Designing a minibinder against a mealybug odorant-binding protein

The most distinctive residue of this site was a phenylalanine on a loop near the target's C-terminus, beside a stretch of hydrophobic helix faces bordered by charged side chains. The target was an odorant-binding protein from mealybugs (Pseudococcidae), and the binder was a 77-residue miniprotein. All structures and binding effects here came from computation, and none were measured.

Target sequence: MLALVAFLFVASCYAAPQEMGSHVYEAEGDCFDAFPSITRDYLEGLKKVKKLPENPTRDFKCFITCVGKKIEAMSANGEFDFDTLKEITVLITGGEATHDDAHKMVSNCFDVEHDDDCEKAWKYIECKIEELKPYKFSKGFCPTCHE

Starting binder: QNLIDFILQVPLNPEFSLDDELKGVDEDEIDVDGEMEFDFNAEDPDDEGLSPEEKYMRRFMRGLAKIIARRRKRRAQ

Here is the predicted structure of the unmutated complex.
């Protein structure tokens, strides 16, 4: 009896974070729970080498999408929010990008198209990596970011 | 490169949860029409004992929470 109930509950949770598209993640757990193959140790490794995987798995792309939906940069239906992406762009550059610069960078990457939210989010990130290359973070963001 | 640090910092930090930062946002101070400004050097009485990385993360998450609060306020009108 208990195992049957747990099975039904787990199946519902696994279906909701990635494929339902209408739920917010804050009540059901974090993105690590939704994508168990993406571990904190794995991400710490990427952070140390400062490199995204060259051939990311779908699970990795979907983990990133889960984070993007949690911060509301992408809606549950997979739609980007331009204003949110613009302000995030200013935030991550520490104000090195002006709001006009950020508007242009988001405009250059906003219209990526894909039927799969995870692939769509990844296409946006690939575009933004290229757009952000001229920028350096100032010391005011992170004492260690400007080595 | 710097986008990589952003992407990985949000999910790796359970100590400065986004939900907790959202509770601290004063929605009356949110200007939905203007350009947002982010103060990474703001004085905060709660910084006692925090490493430089922890201070950075707190201000970053605070900025992100303000962006989300702005989206929520804009949608409500």
């Amino acid at each position: 009896m208990l195992a049957l109930v747990a099975f039904l509950f787990v199946a519902s949770c696994y279906a909701a974070p990635q494929e339902m598209g209408s739920h917010v993640y804050e009540a059901e757990g974090d993105c690590f729970d939704a994508f168990p193959s993406i571990t904190r140790d794995y991400l710490e490794g990427l952070k140390k080498v400062k490199k995204l995987p060259e051939n990311p798995t779908r699970d990795f792309k979907c983990f990133i999408t889960c984070v993007g939906k949690k911060i509301e940069a992408m809606s549950a239906n997979g739609e980007f929010d331009f204003d949110t992406l613009k302000e995030i762009t200013v935030l991550i550059t520490g104000g090195e990008a002006t709001h006009d610069d950020a508007h242009k960078m988001v405009s250059n990457c906003f219209d990526v198209e894909h039927d799969d939210d995870c692939e769509k989010a990844w296409k946006y990130i690939e575009c933004k990596i290229e757009e952000l290359k001229p920028y350096k973070f100032s010391k005011g963001f992170c004492p260690t970011c400007h080595e | 490169q710097n986008l990589i640090d952003f992407i990985l910092q949000v999910p790796l930090n359970p100590e400065f949860s986004l939900d907790d930062e959202l509770k601290g946002v004063d929605e009356d101070e949110i200007d939905v029409d203007g350009e947002m400004e982010f103060d990474f050097n703001a004085e905060d009485p709660d910084d006692e004992g925090l490493s430089p990385e922890e201070k950075y993360m707190r201000r970053f998450m605070r900025g992100l929470a303000k962006i989300i609060a702005r989206r929520r306020k804009r949608r409500a009108q």

The binder's first helix lay against target residues including Leu43, Val67 and Ile125. A long loop passed the target's His99, and the third helix ran from that phenylalanine, Phe141, past Leu91 to an acidic patch. Each design was made from, and compared with, the best design so far. Edited residues always belong to the binder.

Design 1. Glu15 went to Gln and Arg71 to Lys. Glu15 had no steady target contact, while Arg71 lay against the target's Glu72 and Asp81. The modelled interface improved, and both edits were carried forward. Lys71 kept those neighbors and added a salt bridge to Asp81, while Gln15 stayed clear. Lysine may have fitted the acidic patch better, though neither edit was tested alone.

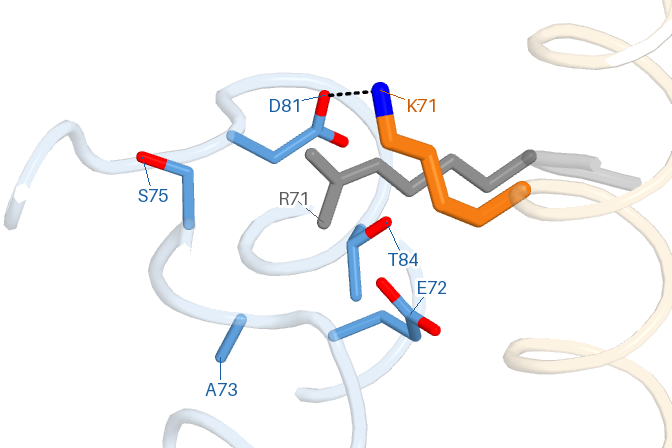
Arg71 to Lys near the target's Glu72 and Asp81, with the old side chain gray, the new one orange and target residues blue. Throughout, dashed lines are the polar contacts of just the one model drawn; the text follows the consensus of the predictions, so the two can differ.

Design 2. The edits were Pro52 to Ala and Phe60 to Tyr. Pro52 grazed the target's C-terminal tail, and Phe60 packed against target Leu91, Ile92 and Phe141. Predicted binding was about the same, so neither was kept. Ala52 still brushed the tail and Tyr60 retained all three partners, suggesting room for a hydroxyl on the ring.

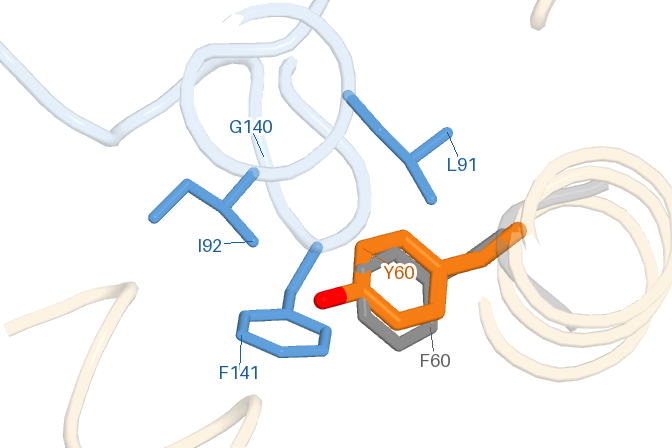
Phe60 to Tyr beside target Leu91, Ile92 and Phe141.

Design 3. Arg70, which formed salt bridges with the target's Asp83 and Glu87, became Gln, and Lys71, paired with target Asp81, returned to Arg. This was predicted to diminish binding. Arg71 bridged to both Glu72 and Asp81, but Gln70 only skimmed Glu87. Removing a positive charge between two acids was a likely cost.

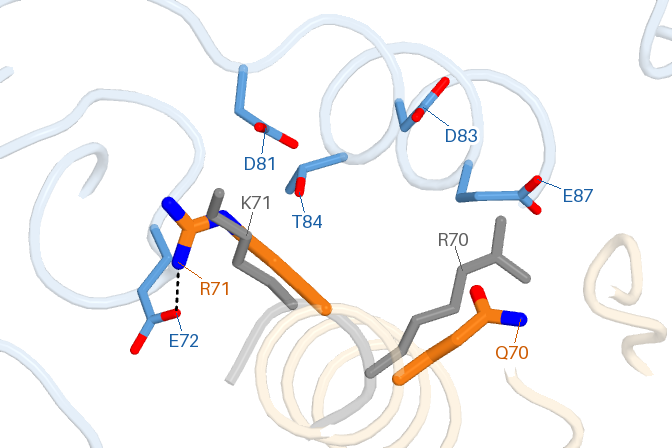
Arg70 to Gln and Lys71 to Arg facing target Glu72, Asp81, Asp83 and Glu87.

Design 4. Leu3 was changed to Gln and Arg70 to Lys. Leu3 rested on the target's Lys128, Ile129 and Leu132, and Arg70 paired with target Asp83 and Glu87. Expected affinity hardly moved, and the edits were dropped. Gln3 lost Lys128, while Lys70 preserved both salt bridges, so either basic residue seemed able to serve there.

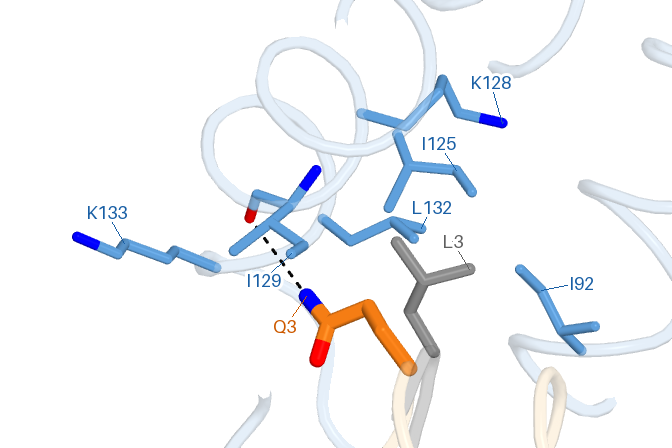
Leu3 to Gln near target Lys128, Ile129 and Leu132.

Design 5. Arg59, with no steady target contact, went to Val, and Arg72, salt-bridged to the target's Glu72, went to Gly. The pair was predicted to destabilize the complex severely. Val59 only grazed target Leu91, and Gly72 made no lasting contact. Besides removing a charge pair, the edits may have loosened the third helix, since glycine and valine favor helices less than arginine does.

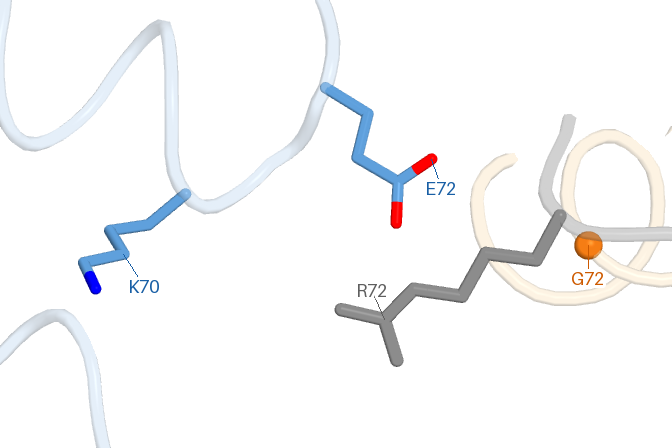
Arg72 to Gly beside target Lys70 and Glu72.

Design 6. Tyr56 and Ile68 both became Trp. Tyr56 had packed against the target's Phe141 and Cys142, and Ile68 against its Ile71. The modelled interface deteriorated sharply. The binder shifted, with Trp56 on target Gly140 and Phe141 and Trp68 on target Tyr25 and Glu72. Binder Leu64 lost its hold on target Ile71 and Ile88, so the extra bulk probably pushed the helix out of place.

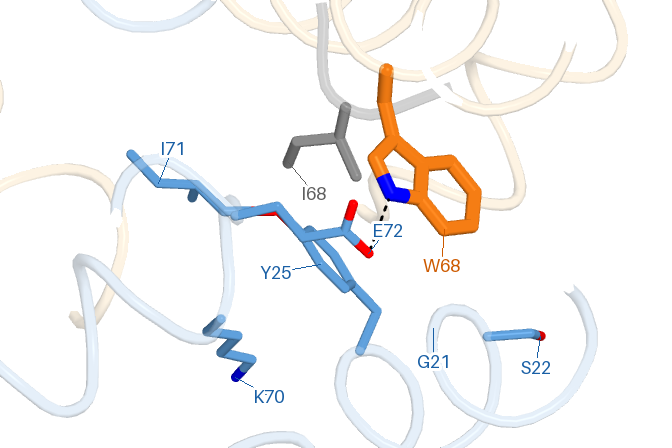
Ile68 to Trp among target Tyr25, Ile71 and Glu72.

Design 7. The edits were Met36 to Pro and Lys55 to Arg. Met36 lay on the target's Glu87 and made a backbone hydrogen bond to its His99, whereas Lys55 had no steady partner. Predicted binding was weaker. Pro36 kept those contacts and Arg55 gained none, but binder Phe60 left target Ile92. Proline may have strained the loop, though the local contacts explained little.

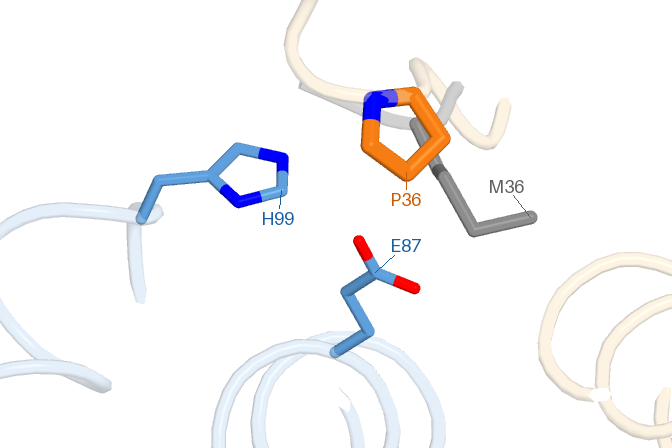
Met36 to Pro next to target Glu87 and His99.

Design 8. Asp5, which brushed the target's Lys50, went to Trp, and Glu35, against target His99 and near the like-charged Asp100, went to Pro. The modelled interface was essentially no better or worse, and neither edit was retained. Trp5 reached target Cys145 and Pro35 stayed on His99. Binder Leu3, Phe6 and Phe60 each lost a contact, perhaps offsetting any gain.

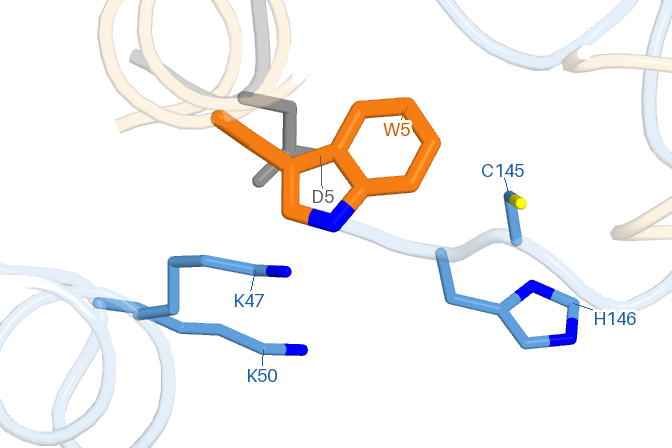
Asp5 to Trp near target Lys50 and Cys145.

Design 9. Asn2 and Leu18 each became Glu. Asn2 had rested on the target's Phe137, and Leu18 just reached its Ile71. The edits were expected to reduce affinity. Glu2 only skimmed target Ile92, Phe137 and Phe141, and Glu18 lost steady contact. A carboxylate probably suited those nonpolar surroundings poorly.

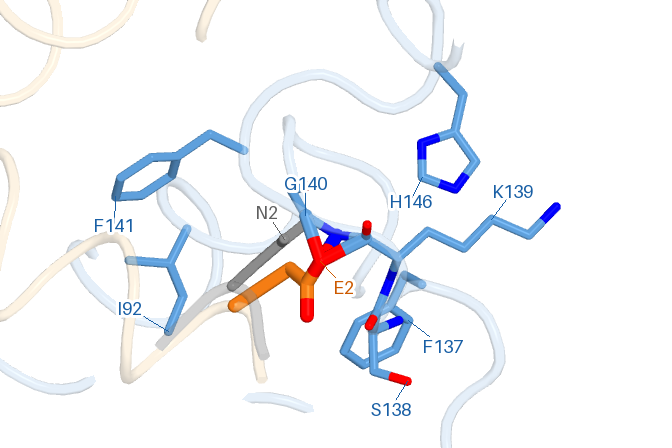
Asn2 to Glu near target Ile92, Phe137 and Phe141.

Design 10. Gln1, lightly touching the target's Phe137, went to Pro, and Arg70, paired with target Asp83 and Glu87, went to His. The modelled interface deteriorated. Neither new residue made a steady contact. Histidine is shorter and mostly uncharged, so as in design 3, the lost salt bridges were a plausible cause.

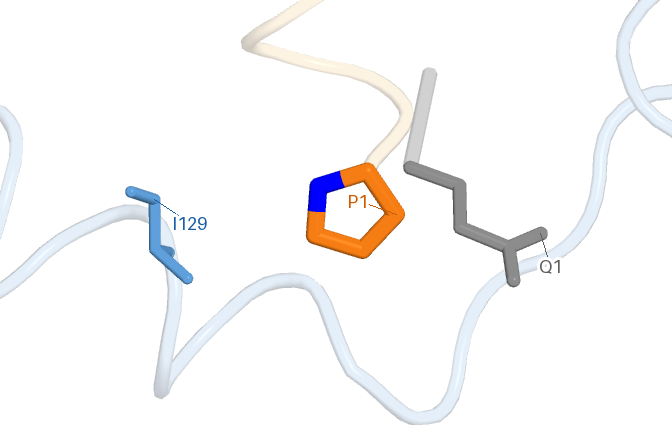
Gln1 to Pro with target Ile129.

Design 11. Glu35 was changed to His and Phe40 to Ile. Glu35 sat against the target's His99, and Phe40 against its Leu91 and Gly94. Binding was predicted to weaken. His35 added a hydrogen bond to target Lys86, while Ile40 kept Gly94 and traded Leu91 for target Phe141. The flat ring may have covered this surface better than a small branched side chain.

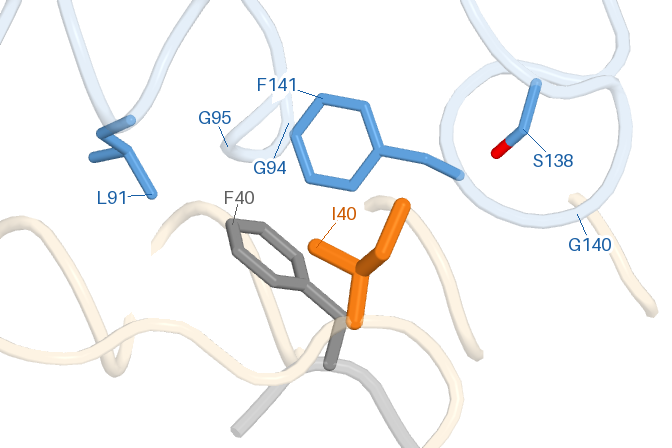
Phe40 to Ile near target Leu91, Gly94 and Phe141.

Design 12. Gln1 went to Met and Glu35 to Asp. Gln1 grazed the target's Phe137, and Glu35 lay on target His99, close to Asp100. This was predicted to boost binding, and it became the best design so far. Met1 packed against Phe137, a natural match for methionine. Asp35 kept His99 and formed a salt bridge with target Lys86, despite the nearby Glu87. Either edit could have contributed.

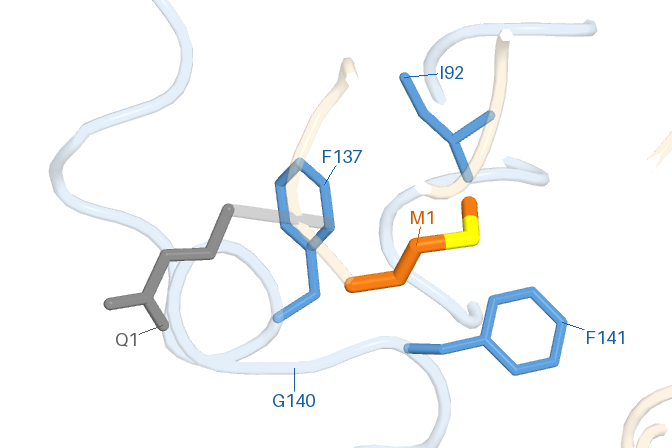
Gln1 to Met beside target Phe137, with the old binder laid onto the new pose.

Design 13. Leu3 became Gln and Gln9 became Ile. Leu3 packed against the target's Ile125, Lys128, Ile129 and Leu132, while Gln9 brushed its Lys47 and Phe141. Expected affinity fell. Gln3 kept only Ile129 and Leu132, Ile9 had no steady partner, and binder Lys71 lost its salt bridge. Since Gln3 was tolerated in design 4, its thinner packing was probably not the whole explanation.

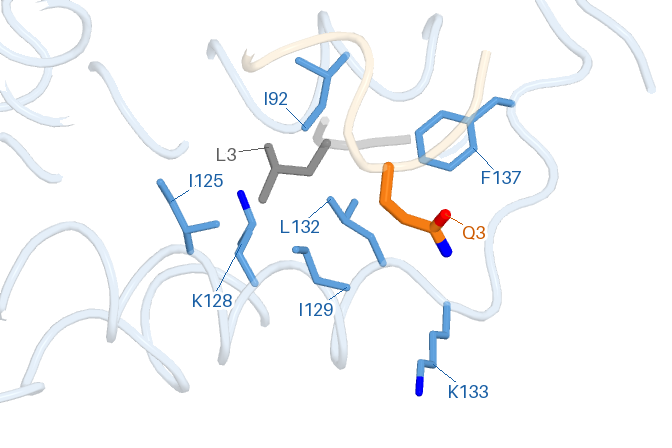
Leu3 to Gln among target Ile125, Lys128, Ile129 and Leu132.

Design 14. Asn2 and Met36 both went to Asp. Asn2 lay against the target's Ser138, and Met36 packed on target Glu87, with backbone hydrogen bonds to it and His99. Predicted binding was far weaker. Asp2 merely brushed target Lys50, Asp36 lost its contacts, and binder Asp35, Phe38 and Arg70 each lost an interaction. Repulsion between Asp36 and Glu87 may have dislodged the loop.

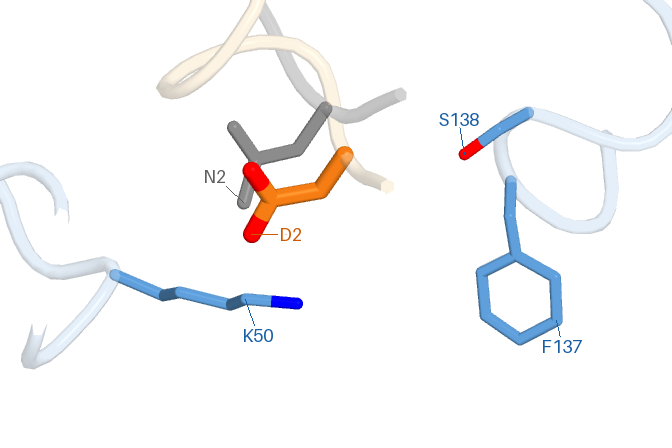
Asn2 to Asp near target Lys50, Phe137 and Ser138.

Design 15. Met1, on the target's Phe137, reverted to Gln, and Lys71, paired with target Asp81, reverted to Arg. The change was predicted to destabilize the complex. Gln1 left Phe137 and only skimmed target Lys50, which may have been the cost. Arg71 kept the Asp81 salt bridge, so that bridge alone could not explain any preference for lysine.

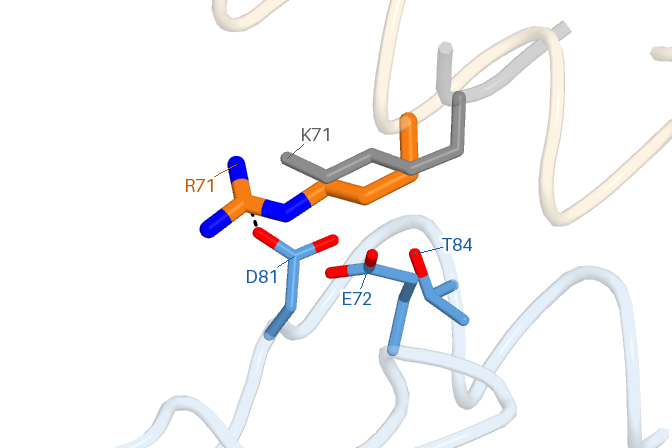
Lys71 to Arg facing target Glu72, Asp81 and Thr84.

Design 16. The edits were Pro11 to Leu and Gly63 to Asn. Pro11 nestled against the target's Phe32, Phe63 and Val67, and Gly63 just reached its Leu91. Predicted binding held about level, and the edits were not adopted. Leu11 exchanged Phe32 for target Ile64, and Asn63 packed against Leu91. One set of nonpolar contacts apparently substituted for another.

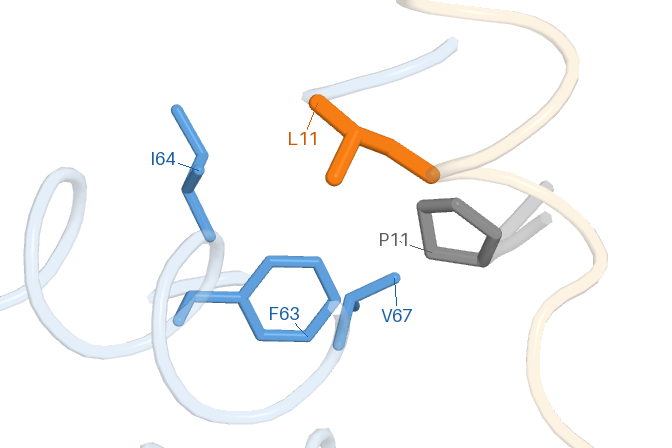
Pro11 to Leu against target Phe63, Ile64 and Val67, with the old binder laid onto the new pose.

Design 17. Asp35, salt-bridged to the target's Lys86, returned to Glu, and Arg74, salt-bridged to its Asp83, went to Ile. The modelled interface neither improved nor deteriorated appreciably, so the best design so far stood. Both bridges disappeared, as did the one from binder Arg70 to target Glu87. These charge pairs therefore seemed dispensable, hinting that Met1 mattered more than Asp35 in design 12.

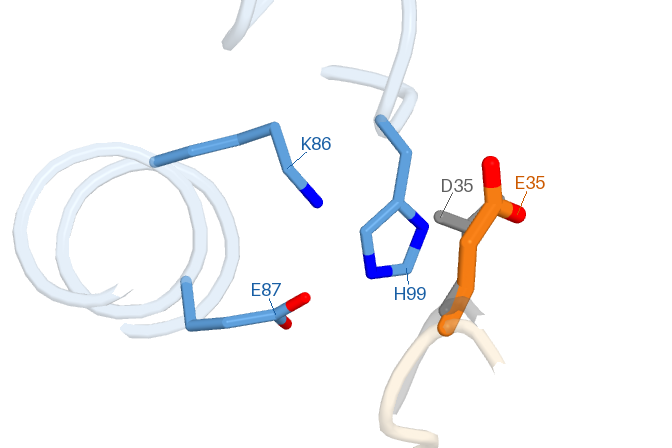
Asp35 to Glu near target Lys86, Glu87 and His99.

The overall best was design 12, which carried Gln1 to Met, Glu15 to Gln, Glu35 to Asp and Arg71 to Lys. Its interface was confidently modelled, and its predicted binding was stronger than the starting binder's.

Final binder: MNLIDFILQVPLNPQFSLDDELKGVDEDEIDVDGDMEFDFNAEDPDDEGLSPEEKYMRRFMRGLAKIIARKRKRRAQ

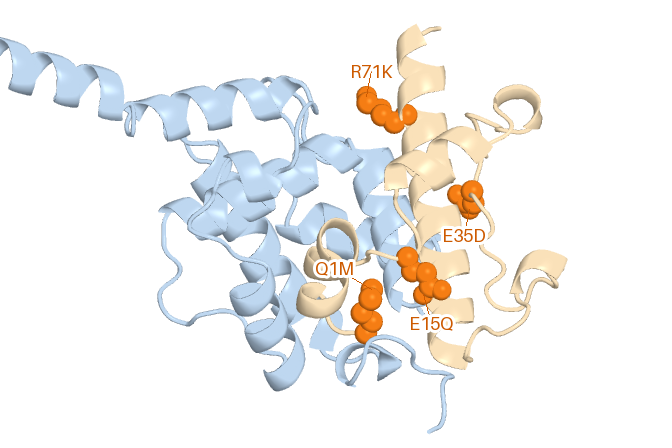
The final complex, with the target pale blue, the binder pale orange and side chains that differ from the start as orange spheres.

For this target, the predictions favored broad nonpolar packing with positive charge along one edge. On the first helix, Leu3, Ile4, Phe6, Ile7, Leu8, Val10, Pro11 and Leu12 supplied the packing, though most were never varied and leucine was tolerated at position 11. Just before that helix, methionine at position 1 suited the target's Phe137. In the loop, the predictions favored Met36 against target Glu87 and Phe40 beside target Leu91, while position 35 was more forgiving. On the third helix, Tyr56 and a Phe or Tyr at position 60 met target Phe141, followed by the aliphatic Leu64, Ile67 and Ile68. Facing the target's acidic patch, the favored residues were Arg or Lys at 70, Lys at 71 and Arg at 72.

The predictions disfavored designs with acids at binder positions 2 or 36, proline at 36, an uncharged residue at 70, glycine at 72, or tryptophans at 56 and 68. Because every design paired two edits, each single-position preference remained an inference.